User: How does a binder grip a site made largely of greasy side chains, with a charged glutamate among them and exposed backbone groups nearby? The target is a bacterial 3-hydroxylacyl-ACP dehydratase, and the binder is a nanobody.

Target: MANNGPAGYGLEDLLPHRPPMLIIGGIVEVDAEHAVTVNTVDPTWPMADREGVPSLIAVELAAQTAGICNGWVRIQTQGPASDQTGWLVAVKRAVFYAAHLPFGLELTVRAYNTLAFDKFREVSSRVHGDGRLLAEIVLQLYQP

Starting nanobody: EVQLVESGGGLVQAGGSLRLSCVASGITFSGYMMAWYRQPPGNERDWVATILLGLTMYADSVKGRFTVSRDNAKNTLYLQMNSLEPEDTATYYCWDFYNNIWGQGTLVTVSS

Predicted structure:
């Protein structure tokens, strides 16, 4: 399931999502401002067809990756019992350079908090596979 | 708990149109990402279209002919199907990602 969490924290400590809705493969980096995850396109993912998954899945990957960063910060400031609930409330920008992501493709998802105001966070994210940029996404998350 | 109910299926001639509806019952659902799937007779369930907040994406086989939309005030997801082909014959299901809840399905039969 989850494997790489900083200081012994796993994906289910950092995110409210649970399988099958938890689609993050592993954590590569996390700090107060960003997270990087590695994810392999899987036939069990939403929207999977015979060959892969439509690139719209990158929006959910970006949201969950940003949620890892926000969850990690919340644990550091409020402790491991803190509420990790958060909501994707807007997609400000989404540009996809591939329409469809084949099964087995390893995706590196980088998400960076670019603005914080009250309980809202704006997140900039890029998704790469096989060294190519596959998506650029700007989201707004709400974390009560 | 959220329950999804599809309707609007039926028998239609090739070239015709249908509009499917998927209504959440019981409570207001929070489906920021919802999708339509279909299961042709004797085959696996195939993805058709997704709506994520304001973004839409379609399977290649339906692109340009089908339109997914929703009316949040009515807790209803729609699939407008135009220029129907016999290959579109299937049971159509709606799906709410966050809650991982499926509807019961509505049958669409396209005759030649």
């Amino acid at each position: 399931m989850a494997n790489n969490g900083p200081a012994g924290y796993g994906l289910e400590d950092l995110l409210p999502h649970r399988p099958p809705m938890l689609i993050i493969g592993g954590i590569v980096e996390v700090d107060a401002e960003h997270a990087v995850t590695v994810n392999t396109v899987d036939p069990t993912w939403p929207m999977a067809d015979r060959e892969g998954v439509p690139s719209l899945i990158a929006v959910e990957l970006a949201a969950q990756t940003a949620g890892i960063c926000n969850g990690w910060v919340r644990i550091q400031t409020q402790g491991p019992a803190s509420d990790q609930t958060g909501w994707l409330v807007a997609v400000k920008r989404a540009v996809f350079y591939a329409a469809h992501l084949p099964f087995g493709l390893e995706l590196t998802v980088r998400a960076y908090n670019t603005l914080a105001f009250d309980k809202f966070r704006e997140v900039s994210s890029r998704v790469h596979g096989d060294g190519r940029l596959l998506a650029e996404i700007v989201l707004q998350l709400y974390q009560p | 708990e959220v329950q999804l109910v599809e309707s609007g299926g039926g028998l239609v001639q090739a070239g015709g149109s249908l509009r499917l509806s998927c209504v959440a019952s019981g409570i207001t659902f929070s489906g920021y990402m919802m999708a339509w799937y279909r299961q042709p007779p004797g085959n696996e369930r195939d993805w058709v279209a997704t709506i994520l907040l304001g973004l839409t994406m379609y399977a290649d086989s339906v692109k340009g002919r089908f339109t997914v939309s929703r009316d949040n005030a009515k807790n209803t997801l729609y699939l407008q199907m135009n220029s129907l082909e016999p290959e579109d014959t299937a049971t159509y299901y709606c799906w709410d990602f966050y809650n991982n809840i499926w509807g019961q399905g509505t049958l669409v039969t396209v005759s030649s």

Advisor: It has to fit the nonpolar surface without stranding polar groups away from water. All structures and binding outcomes here are computed, and none is measured. Numbering runs sequentially along each chain, without an antibody scheme. Each mutant is compared with the working design, the best so far.

User: The binder's Thr50, in CDR2, rests against the target's Met47 and Leu56. Would T50E disrupt binding?

Advisor: Yes, binding is predicted to suffer badly. The mutant has no reliable docked arrangement, so its contacts are unknown. Burying a charge between two nonpolar side chains is probably too costly.

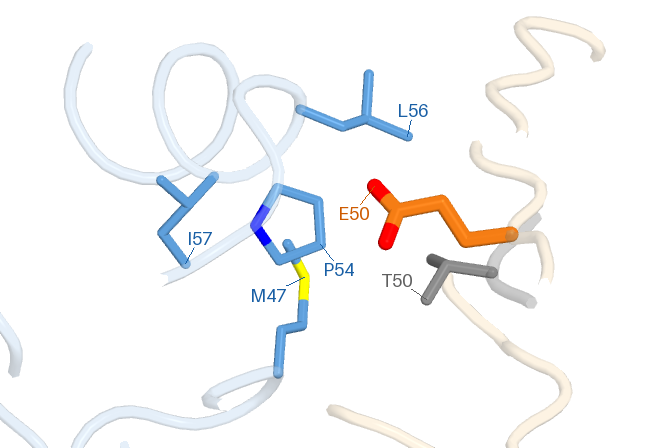
T50E beside the target's Met47, Pro54, Leu56 and Ile57, with the old side chain gray, the new one orange and target residues blue. These views use one predicted model apiece and draw its polar contacts as dashes; some don't hold up in repeat predictions, and the text doesn't count them.

User: Phe97 in CDR3 touches the target's Met21, Pro46 and Glu60. How does F97N compare with the working design?

Advisor: It is predicted to underperform. Asn97 only grazes Met21 and Glu60 and loses Pro46, although the binder's Trp95 picks up Met21. A small amide probably cannot replace the ring's broad surface.

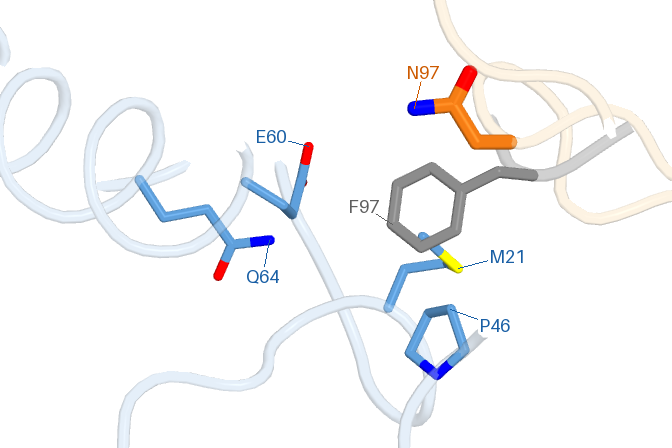
F97N with the target's Met21, Pro46, Glu60 and Gln64.

User: Leu52 in CDR2 meets Leu56 and Val59 on a target helix. L52P: keep or toss?

Advisor: Toss; predicted binding worsens sharply, and no convincing complex emerges. Proline has less reach and restricts the backbone, so it may both withdraw packing and distort CDR2.

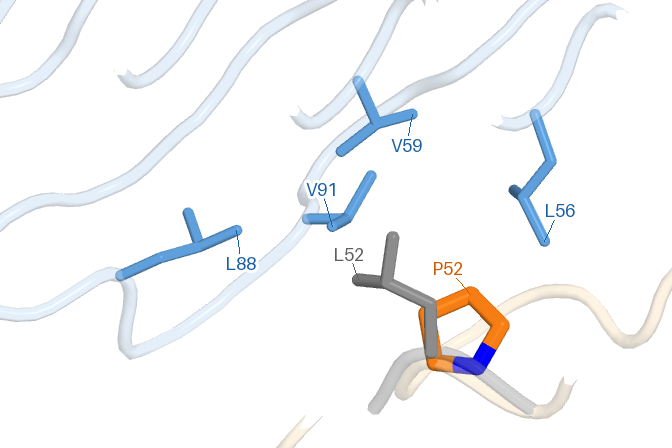
L52P laid onto the earlier design's pose, with the target's Leu56, Val59, Leu88 and Val91.

User: Leu55, also in CDR2, bridges the target's Leu56 and Val91. How would you rate L55G?

Advisor: Very harmful, by prediction. Here too the binding arrangement is uncertain. Glycine removes the side chain spanning the target's helix and strand, and may also loosen the binder's loop.

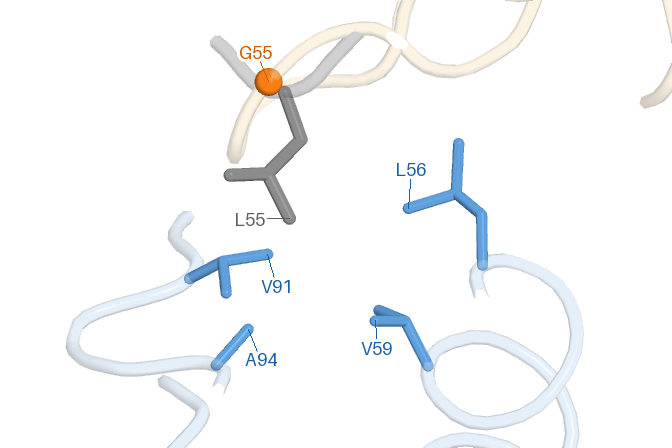
L55G laid onto the earlier design's pose, with the target's Leu56, Val59, Val91 and Ala94.

User: Met33 in CDR1 lies against the target's Glu60. Does binding go down after M33F?

Advisor: No, predicted binding goes up, and M33F enters the working design. Phe33 keeps Glu60 and adds the target's Pro46, while the binder's Leu53 gains Val91. Aromatic faces pack well against proline rings, which may explain the gain.

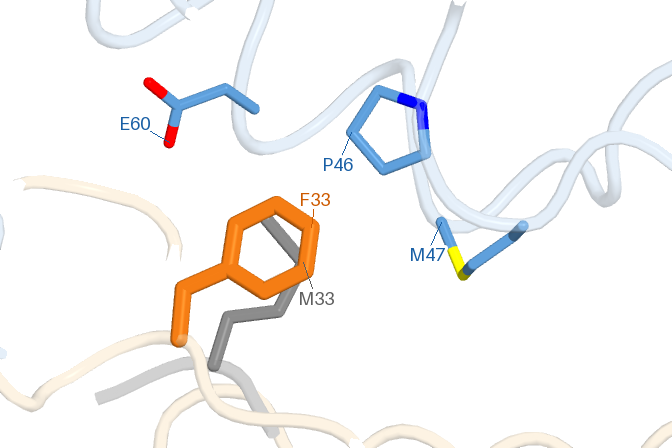
M33F with the target's Pro46, Met47 and Glu60.

User: Phe29 in CDR1 now contacts the target's Trp87, Val89 and Tyr142, and Leu52 still meets its Leu56 and Val59. Would F29S together with L52I disrupt binding?

Advisor: No, the pair enhances predicted binding, and both changes carry forward. Ser29 has no lasting contact, Ile52 keeps both partners, and the binder's Met57 gains the target's Ser55 and Phe96. The loops may settle differently, but neither change can be credited alone.

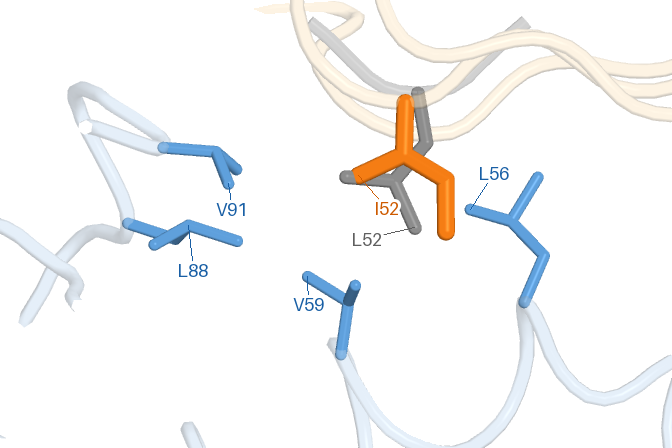
L52I with the target's Leu56, Val59, Leu88 and Val91.

User: How does F97L compare with this working design, where Phe97 still spans the target's Met21, Pro46 and Glu60?

Advisor: It is expected to underperform by a wide margin. Leu97 retains only Pro46. Contacts shift elsewhere: the binder's Tyr98 gains the target's His17 and a hydrogen bond to the Gly86 backbone, while Thr50 loses the target's Leu56. With asparagine also worse, this position seems to need a broad, flat ring more than greasiness alone.

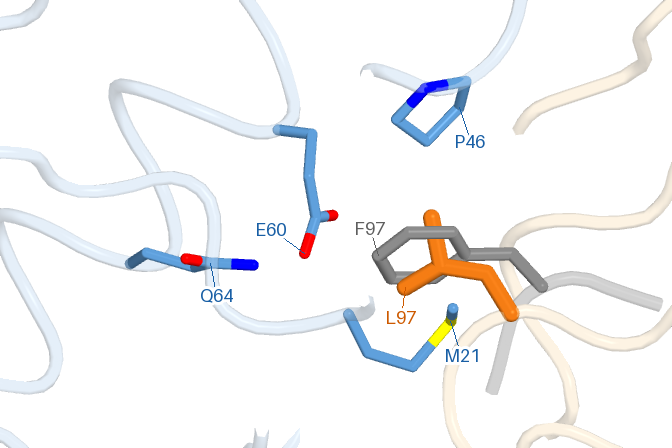
F97L with the target's Met21, Pro46, Glu60 and Gln64.

User: Phe33 touches the target's Pro46, Ile57 and Glu60, and Thr50 its Met47 and Leu56. F33W plus T50M: keep or toss?

Advisor: Toss; modelled binding is far worse. Yet both keep their partners, with Trp33 adding the target's Met47 and Met50 its Pro54. Two larger side chains converging on Met47 may crowd the interface, though their effects cannot be separated.

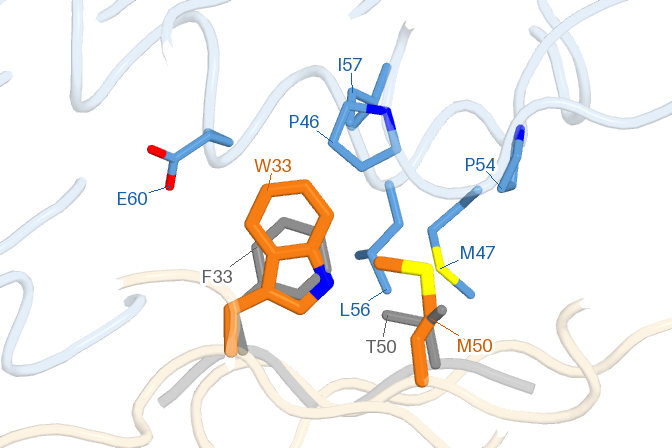
F33W and T50M with the target's Pro46, Met47, Pro54, Leu56, Ile57 and Glu60.

User: Thr50 remains against the target's Met47 and Leu56. What is your rating of T50S?

Advisor: Harmful, the predictions suggest. Ser50 holds Met47 but loses Leu56, and the binder's Phe33 also comes to touch Met47. Serine keeps the hydroxyl and lacks the methyl group, so that methyl probably fills useful space.

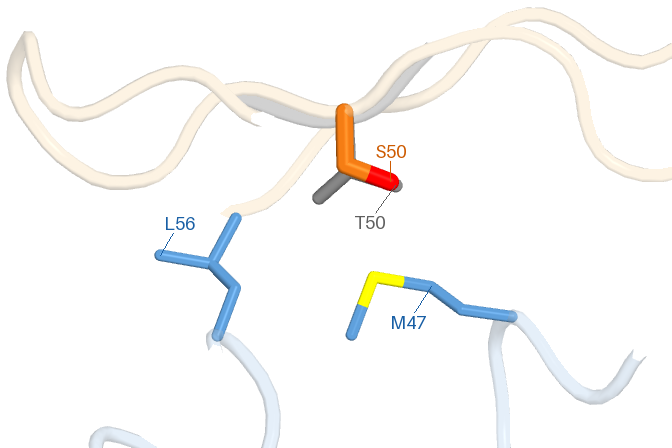
T50S with the target's Met47 and Leu56.

User: Met57 in CDR2 covers the target's Pro54, Ser55, Leu56 and Phe96. Does binding fall with M57A?

Advisor: No, it is predicted to rise, so M57A joins the working design. Ala57 touches just Pro54 and Leu56. The binder's Tyr32 gains the target's Trp87, and Tyr98 forms a hydrogen bond to the Gly86 backbone, while Thr50 loses the target's Leu56 and Ile52 its Val59. Trimming a long, flexible side chain may let the nanobody seat more comfortably.

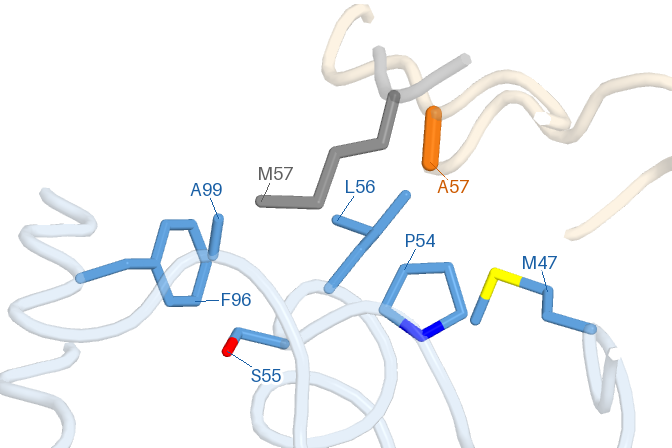
M57A with the target's Met47, Pro54, Ser55, Leu56, Phe96 and Ala99.

User: Thr50 now touches only the target's Met47. Would T50I disrupt binding?

Advisor: Yes, severely, according to the prediction. Ile50 reaches Met47, Pro54 and Leu56, but the binder's Phe33 loses the target's Pro46, Tyr32 loses Trp87, and Ala57 loses Pro54. Extra bulk may displace the neighbours, and the hydroxyl may be missed. Taken with the other replacements, this suggests a space closely matched to threonine.

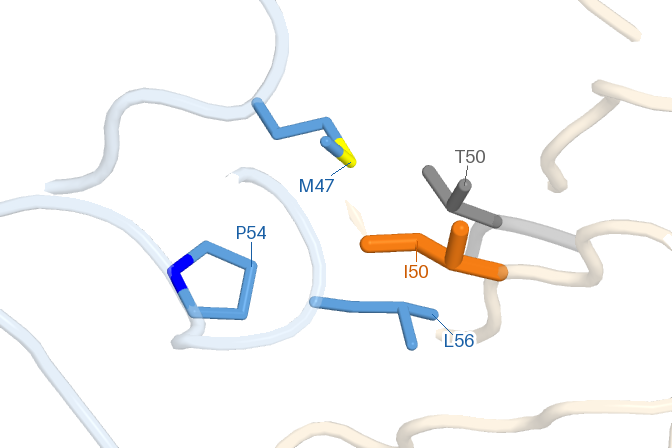
T50I with the target's Met47, Pro54 and Leu56.

User: Phe33 sits against the target's Pro46 and Glu60. How does F33V measure up to the working design?

Advisor: It falls far short in the predictions. Val33 loses Pro46 and scarcely reaches Glu60, and the hydrogen bond from the binder's Tyr98 to the target's Gly86 disappears. Valine is probably too short for a gap that phenylalanine fills better than methionine.

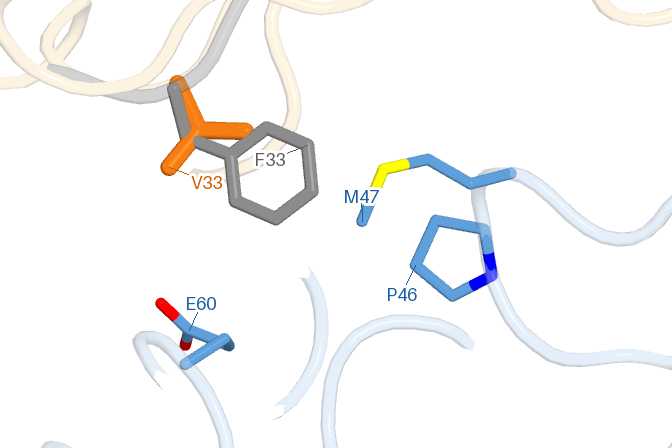
F33V with the target's Pro46, Met47 and Glu60.

User: Leu53 in CDR2 lies along a target strand, touching Leu88, Val89, Ala90 and Val91. L53A: keep or toss?

Advisor: Either; predicted binding is about the same, and the working design keeps leucine. Ala53 retains Leu88 and Ala90, while the binder's Ile52 regains the target's Val59. That may compensate, or leucine's extra contacts may contribute little.

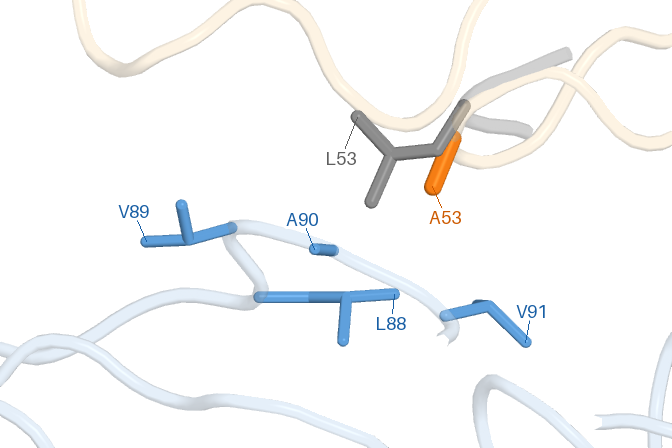
L53A with the target's Leu88, Val89, Ala90 and Val91.

User: In the working design, Ser29 now touches the target's Trp87. How does S29Y rate?

Advisor: Most likely neutral for predicted binding, so serine stays. Tyr29 keeps Trp87 and adds the target's Tyr142 without evident benefit. This position seems to accept either size, which also cautions against crediting the earlier paired gain to removing a ring.

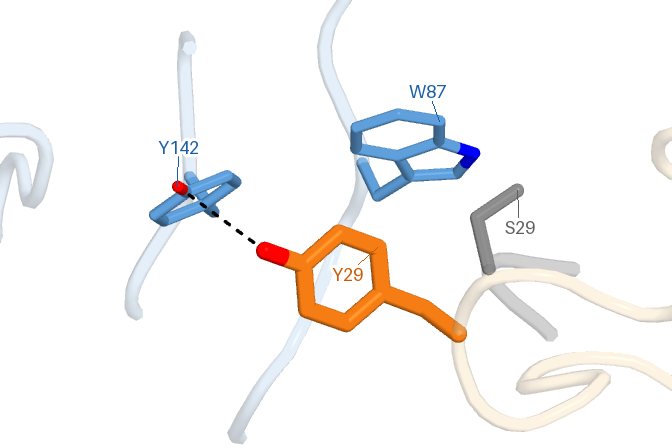
S29Y with the target's Trp87 and Tyr142.

User: Ile52 touches the target's Leu56, and Tyr98 in CDR3 hydrogen-bonds to its Gly86 backbone. Does binding drop with I52W and Y98T together?

Advisor: Yes, the computed drop is large. Trp52 spreads across the target's Leu56, Val59, Glu60 and Leu88, Thr98 has no persistent contact, and the binder's Tyr32 loses the target's Trp87. Crowding, the lost hydrogen bond or both could be responsible.

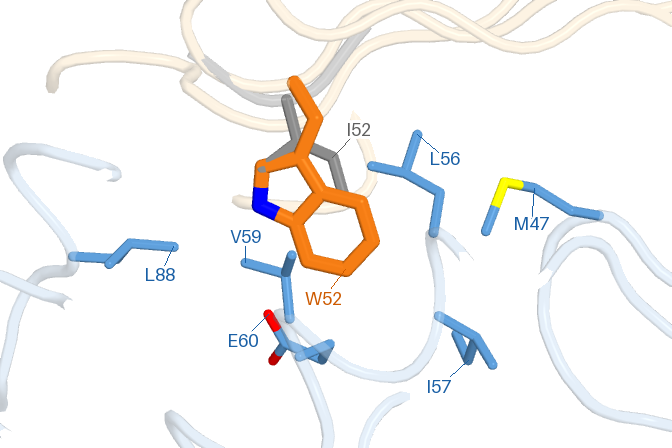
I52W with the target's Met47, Leu56, Ile57, Val59, Glu60 and Leu88.

User: Asn100 in CDR3 rests on the target's Met21. Would N100F disrupt binding?

Advisor: Yes, predicted binding weakens. Phe100 adds the target's Pro20, but the binder's Tyr32 loses its packing against the target's Glu60 and Trp87, and Tyr98 loses its bond to Gly86. The ring may shift the nanobody at the expense of better contacts.

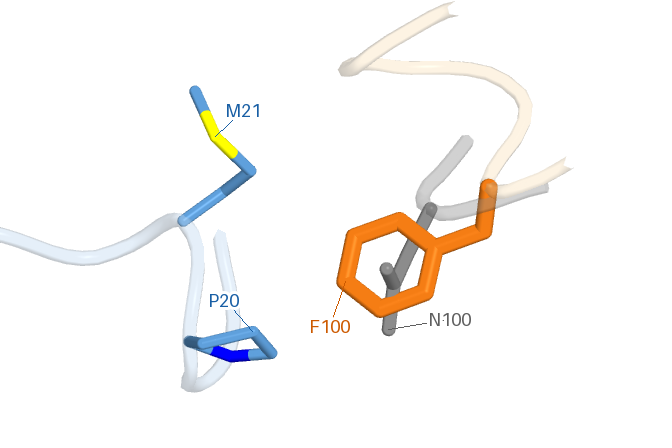
N100F with the target's Pro20 and Met21.

User: Which design comes out best overall?

Advisor: The one carrying F29S, M33F, L52I and M57A. Its predicted binding is far better than the starting nanobody's, and its interface is modelled with confidence.

Final nanobody: EVQLVESGGGLVQAGGSLRLSCVASGITSSGYFMAWYRQPPGNERDWVATIILGLTAYADSVKGRFTVSRDNAKNTLYLQMNSLEPEDTATYYCWDFYNNIWGQGTLVTVSS

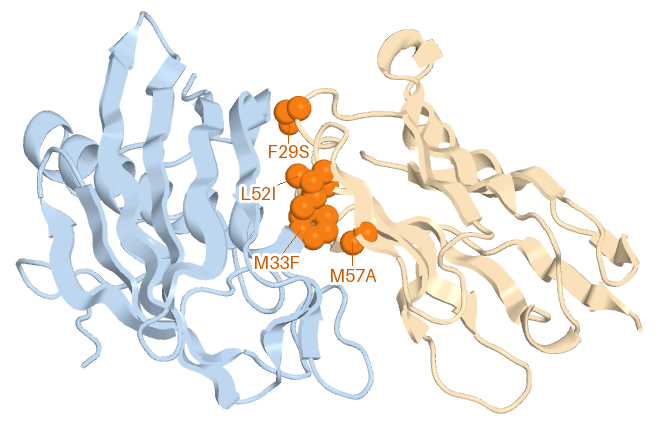
The final complex, with the target pale blue, the binder pale orange and side chains that differ from the start as orange spheres.

User: What does this target want from a binder?

Advisor: The predictions favor phenylalanine at binder positions 33 and 97, both against the target's Pro46 and Glu60, with Phe97 also covering Met21. Around the target's Met47, Pro54 and Leu56, they favor closely fitted side chains: threonine at 50, a medium aliphatic residue at 52, leucine at 55 and a small alanine at 57. Positions 29 and 53 appear more forgiving.

The modelled polar anchors are hydrogen bonds from the binder's Tyr32 to the target's Glu60, and from Tyr37 and Tyr98 to the backbone of Met47 and Gly86. The binder's Trp47 and Trp95 add packing, though none of these residues is tested alone.

The predictions argue against charge, extra bulk or trimming at 50, smaller side chains at 33 or 97, proline at 52, glycine at 55 and phenylalanine at 100. Above all, they favor a side chain that fits without disturbing its neighbours over one that merely touches more of the target.